# Reshaping a helical minibinder against thioredoxin

The starting design was a 71-residue minibinder that laid two helices against a thioredoxin from a bacterial candidate phylum. All structures and binding outcomes here are computational estimates, and none has been measured.

Target sequence: MPAVHLDSNNFKASVEDAKGVVFVDFFAVWCGPCQMSAPIVDKMVEDYAGKAAIVKVDVDQAREPAMKYNVMSIPTFIVFKDGQEVDRQIGFPGEDALKAMVDKAIKS

Starting binder: SERERERRIRDIVRDGLNMAEYLKKEEGLSEEEVLREVEEHLEIFAGEDPDFEEILREFRRRFPRVMERLR

The two are predicted to dock like this:
């Protein structure tokens, strides 16, 4: 099941006002490494169902969230716990590293 | 640190060049249109970076080489 794309209108409610863990993949269609991470992020939706929300933000379609969090290169992955940024990774670090980010936030 | 600064500049310039390649190859824009679109993107996302002038200079230096490779 593909990850839901957030935009500027629903980012606050879905991420900043949410309880629990939200993993956000900031991407763009022109980003080659983002194309490599996309199927992994989509798989994580099911892997973390009931444990964490896995969502995506297209920086060209949703400028405000990307600018607010100073996302200046992509992909950038940011993990939120109860609406607060607790971790970030610039660049695609591989599947195991992305899952480790989410797992750490769940257990914290 | 100077190492973090250099990485940040490199990453931003690389994104701009990747966007340029995409716009040229996948959307078929002219080189002039590609340049205009990518520089607007860089200004929006990095225009307040204290190293923005260096970012723009490095992008402009490498842009013609990317366009030449795609011809």
């Amino acid at each position: 099941m593909p990850a839901v794309h957030l935009d500027s209108n629903n980012f606050k409610a879905s991420v900043e006002d949410a309880k629990g863990v939200v993993f956000v993949d900031f991407f763009a269609v022109w980003c080659g490494p983002c194309q490599m991470s996309a199927p992994i992020v989509d798989k994580m939706v099911e892997d973390y169902a009931g444990k964490a929300a896995i969502v995506k933000v297209d920086v060209d379609q949703a400028r405000e969230p990307a600018m607010k969090y100073n996302v200046m290169s992509i992909p950038t992955f940011i993990v939120f716990k109860d609406g607060q940024e607790v971790d970030r990774q610039i660049g695609f670090p591989g599947e195991d590293a992305l899952k480790a980010m989410v797992d750490k936030a769940i257990k914290s | 640190s100077e190492r973090e600064r250099e990485r940040r500049i490199r990453d931003i310039v690389r994104d701009g060049l990747n966007m340029a390649e995409y716009l040229k190859k996948e959307e078929g824009l002219s080189e002039e249109e590609v340049l205009r679109e990518v520089e607007e993107h860089l200004e929006i996302f990095a225009g307040e970076d204290p190293d923005f002038e260096e970012i723009l200079r490095e992008f402009r230096r490498r842009f013609p080489r990317v366009m030449e490779r795609l011809r």

On binder helix 1, I12 rested on target M72, while D15 lay against target W30 and S73 and hydrogen-bonded to the backbone of I74. Binder M19 and Y22, along with H41 from helix 2, also gathered around W30, with Y22 reaching target V29. Further along helix 2, I44 met target R63, and F45 covered target V59, R63 and M67.

Each design below was made from the best one so far, the baseline, and compared with it. All swaps are in the binder.

## Helix 1 beside target W30

The first design, N18S, was predicted to be beneficial. Asparagine and serine both only grazed target W30, so the contacts don't explain the gain, though a smaller side chain may sit more easily beside the indole ring. S18 joined the baseline.

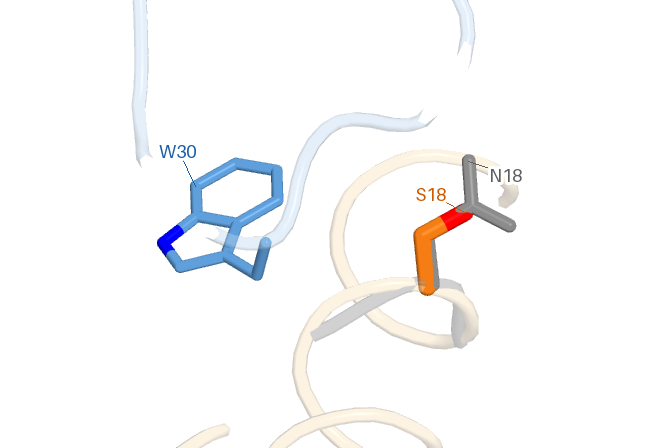
N18S beside target W30, with the old side chain in gray, the new one in orange and target residues in blue. Only one of the repeated predictions is pictured each time, with dashes for its possible hydrogen bonds; the text goes by what most predictions agree on, which may be fewer bonds.

With S18V at the same position, predicted binding was sharply reduced. Serine had brushed W30, but the valine design could not be placed on the target with confidence. Valine branches at its beta carbon, close to the backbone, which may be awkward in a helix passing this near the ring. The baseline kept S18.

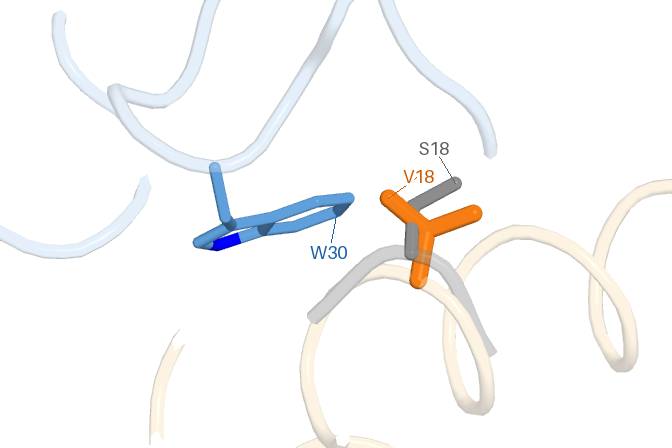
S18V, shown with target W30.

D15K came out far behind in the prediction. The aspartate had nestled against target W30 and S73 while bonding to the I74 backbone, and no reliable complex emerged with lysine. A short carboxylate can accept a hydrogen bond from a backbone NH. Lysine is long, positive and unable to accept that bond, so it probably removed an anchor.

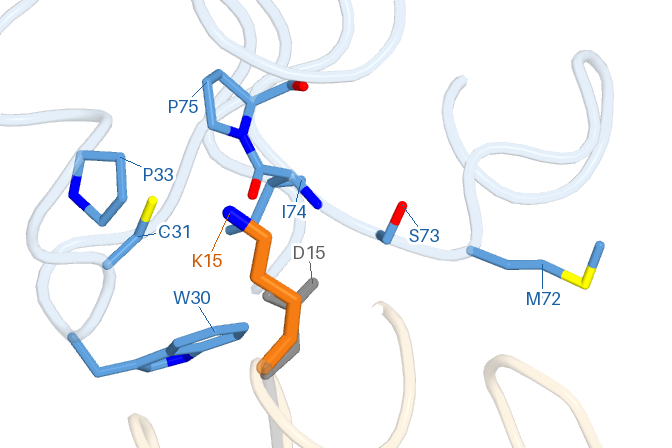
D15K laid onto the earlier design's pose, near target residues including W30, S73 and I74.

## Helix 2 and the R63/M67 patch

Y22T+I44L, with one swap on each helix, was far inferior by the score. Y22 had covered target V29 and W30, and I44 had leaned on R63 and M67, but the new design had no dependable pose. Threonine has much less reach than tyrosine, and leucine moves isoleucine's branch point outward. Either swap could have been responsible, and neither was kept.

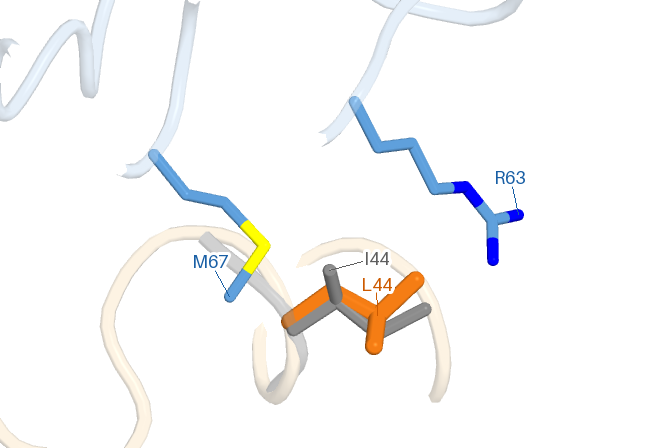
The I44L swap laid onto the earlier design's pose, with target R63 and M67.

Predicted binding improved with F45M. Phenylalanine had touched target V59, R63 and M67, whereas methionine kept V59 and met A66 in place of the other two. The rigid ring may have been too bulky here, with a slimmer, flexible side chain letting helix 2 settle more comfortably. M45 was carried forward.

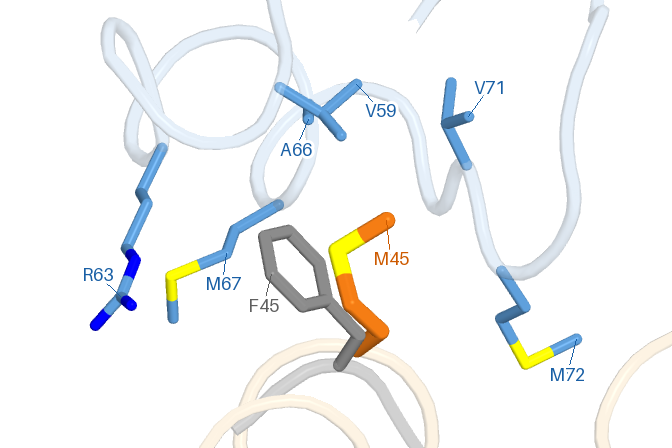
F45M among target residues including V59, R63, A66 and M67.

Next door, A46P was predicted to be strongly deleterious. Both alanine and proline made only glancing contact with target M72, but binder I44 lost its contact with R63. Proline lacks the amide hydrogen that helical bonding needs, so it plausibly distorted this end of helix 2 and displaced a neighbor. A46 stayed.

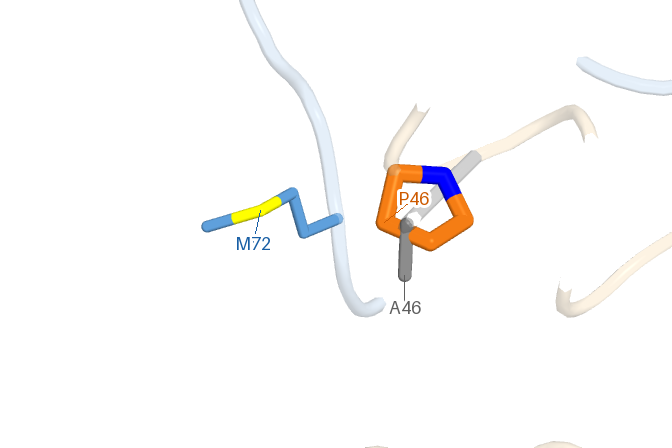
A46P, shown with target M72.

## Along the helix 1 face

I12Y fell far behind the baseline in the prediction. Isoleucine had made a compact hydrophobic contact with target M72, and with tyrosine the binder's placement became uncertain. The likely problem was fitting a long, polar-tipped ring into a space suited to a short aliphatic group.

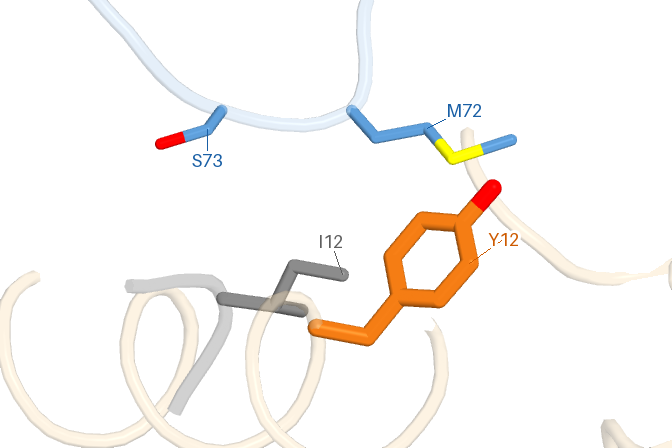
I12Y next to target M72 and S73.

For Y22L, predicted binding was also greatly reduced. The tyrosine had spanned target V29 and W30, while the leucine design yielded no trustworthy pose. Leucine is hydrophobic too, which suggests that this site needs something more, perhaps the reach and flat face of a ring. Here a change at 22 alone was enough to do the damage, although that did not clear I44L in the earlier pair.

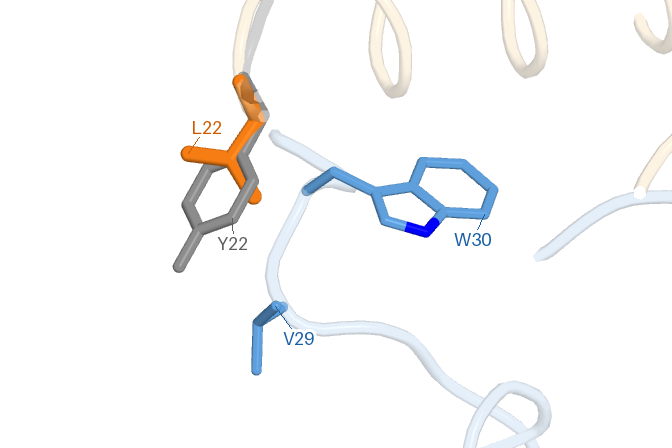
Y22L laid onto the earlier design's pose, with target V29 and W30.

One helical turn back, M19V proved far inferior by the score. Methionine had lain against target W30, and the valine design could not be positioned reliably. A long, flexible thioether can mold itself to an aromatic ring. Valine probably fell short of the ring, and it is also a poorer helix former. M19 remained.

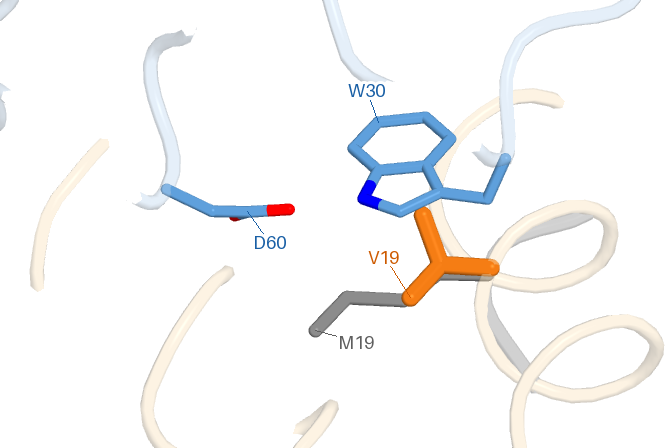
M19V laid onto the earlier design's pose, with target W30 and D60.

D11N was predicted to be roughly neutral. Aspartate had skimmed target S73, and asparagine skimmed both S73 and I90. Removing the charge while keeping the shape seemed to matter little at this edge of the interface, in contrast to the sensitivity seen at nearby D15. The baseline retained D11.

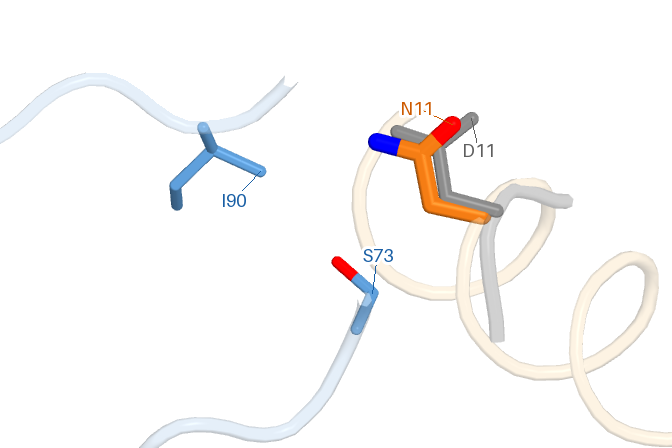
D11N near target S73 and I90.

## Around target M72 and across both helices

M45Y came out behind in the prediction. Methionine had contacted target V59 and A66. Tyrosine touched A66 and M67 and made a hydrogen bond to the V59 backbone, but binder D49 lost its contact with M72. As with the original phenylalanine, a ring at 45 may have held this part of the binder away from the target. A new hydrogen bond did not guarantee a better design, and M45 stayed.

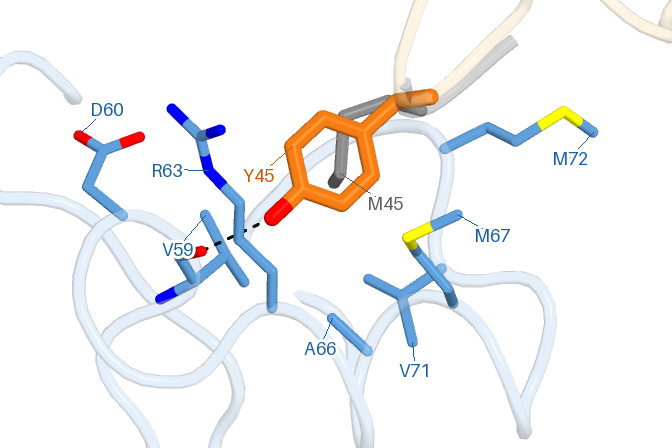
M45Y among target residues including V59, A66, M67 and M72.

The double swap I12V+I44F was superior by the score. Valine kept isoleucine's contact with target M72, and phenylalanine kept the contacts with R63 and M67, although binder M45 slipped off V59. The smaller residue at 12 may have eased the fit, while a ring at 44 offers a broad face to arginine and methionine side chains. Neither swap was tested alone, so the credit could not be divided. Both entered the baseline.

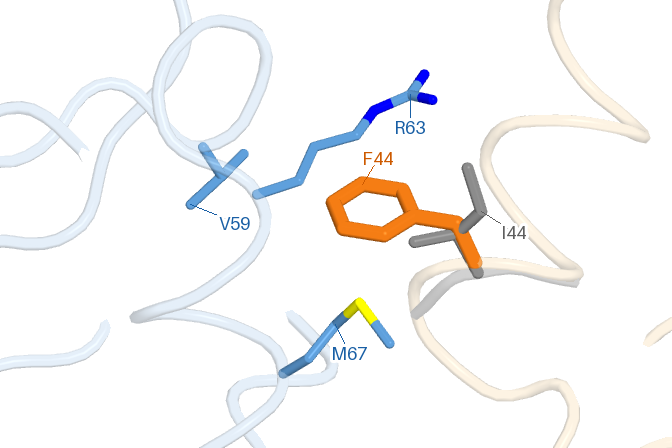
The I44F swap, with target V59, R63 and M67.

D15F+Y22T was predicted to be severely deleterious. The contacts of D15 with target W30, S73 and I74, and of Y22 with V29 and W30, gave way to a complex too uncertain to interpret. Phenylalanine cannot replace the aspartate's hydrogen bond, and threonine cannot supply the tyrosine's ring. Both positions had already been sensitive to single swaps, so both changes may have contributed.

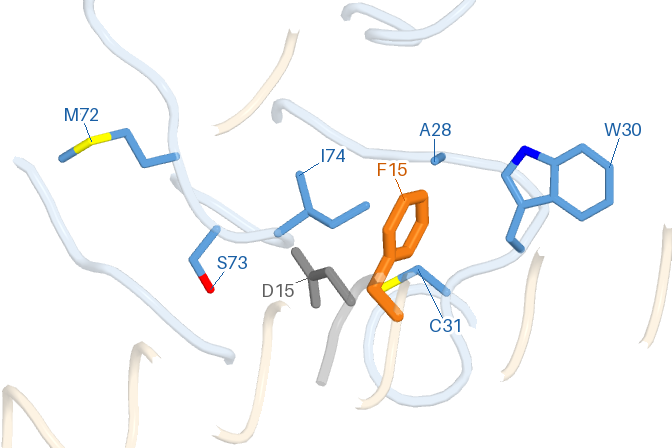
The D15F swap amid target residues including W30, S73 and I74.

With S18G+D49S, predicted binding was improved. Glycine still just brushed target W30, and serine, in the loop after helix 2, still sat against M72 as aspartate had. Binder M45 also regained V59. Trimming side chains may have allowed a closer approach, despite glycine's usual cost in a helix, but the contacts do not show which swap mattered. The pair was carried forward.

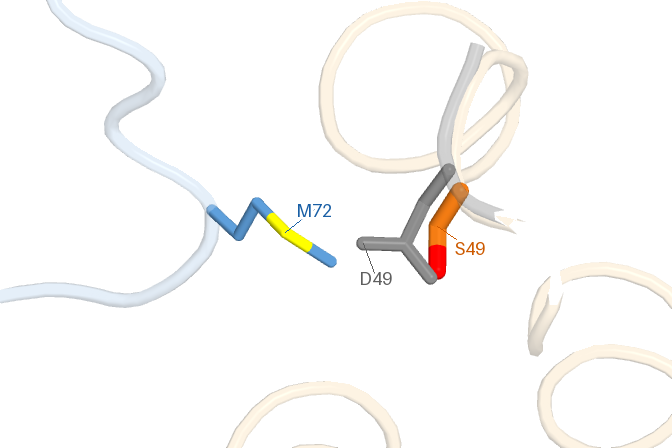
The D49S swap beside target M72.

M45A came out ahead in the prediction. In this baseline the methionine reached target V59, V71 and M72, whereas alanine touched only M72. The gain therefore came with less contact at this position. Methionine had beaten both aromatic residues and alanine now beat methionine, which suggests that bulk at 45 hindered the seating of helix 2. A45 became part of the baseline.

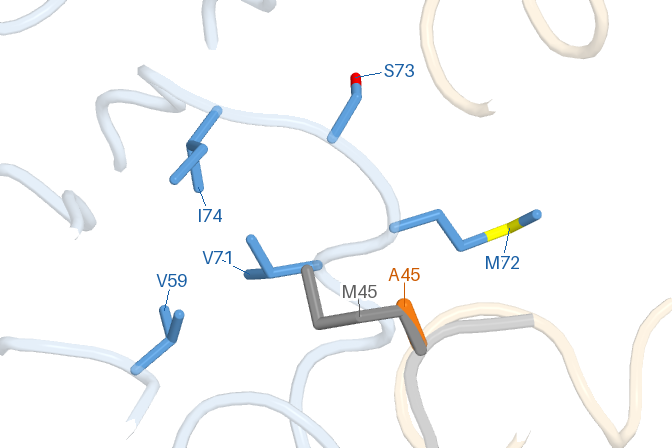
M45A near target residues including V59, V71 and M72.

S49K was markedly inferior by the score. Serine had tucked against target M72, but the lysine design had no convincing placement. Since aspartate and serine had both been accommodated, lysine's length or positive charge was the likely difficulty beside this nonpolar side chain. S49 was retained.

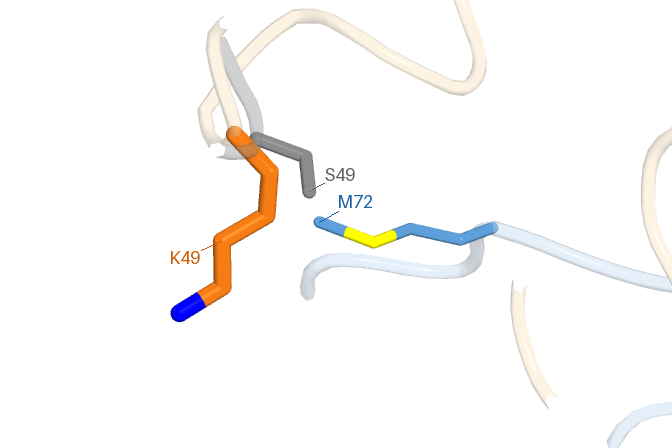
S49K, shown with target M72.

Predicted binding was heavily reduced by D15P. The aspartate had held its place against target W30 and S73 and its bond to the I74 backbone, and once more its replacement left no reliable pose. Proline both removes the carboxylate and tends to kink a helix. Lysine, phenylalanine and proline all lack a side-chain hydrogen-bond acceptor, a plausible common thread.

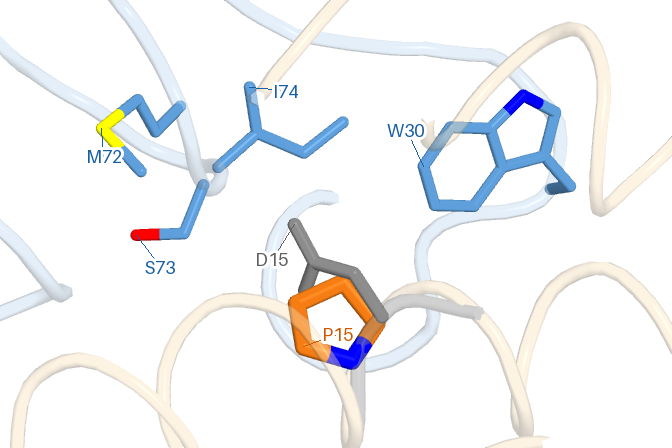
D15P laid onto the earlier design's pose, with target W30, M72, S73 and I74.

## The resulting interface

The best design overall was the baseline reached with M45A. Relative to the start it carried I12V+N18G+I44F+F45A+D49S, and it was far superior by the score, with a confidently modelled interface.

Final binder: SERERERRIRDVVRDGLGMAEYLKKEEGLSEEEVLREVEEHLEFAAGESPDFEEILREFRRRFPRVMERLR

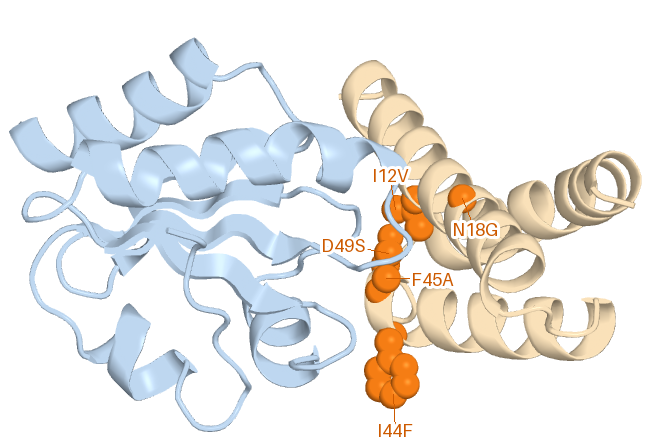
The whole final complex, with the target in pale blue, the binder in pale orange and the side chains that differ from the start as orange spheres.

## What this thioredoxin wants from a binder

The predictions favored keeping the group around target W30 intact: a short hydrogen-bond acceptor, D15, for the I74 backbone, a long flexible M19 against the indole, and an aromatic Y22 across V29 and W30. Binder H41 also lay against W30, though it was never varied. Position 18 did best when tiny, as serine or glycine, while peripheral position 11 accepted either aspartate or asparagine.

Around target M72, the predictions favored small side chains: V12, A45 and S49, joined in the final model by the untested R8. The R63/M67 patch accommodated the aromatic F44, and binder E40, also untested, formed a salt bridge with R63. V12, F44, G18 and S49 each arrived as half of a pair, so their individual value is less certain.

The changes to avoid, by these predictions, were rings at 12 or 45, valine at 18 or 19, lysine at 49, proline at 46, and the tested replacements of D15 and Y22. Overall, the favored binder kept its hold on W30 and the I74 backbone while leaving room for M72.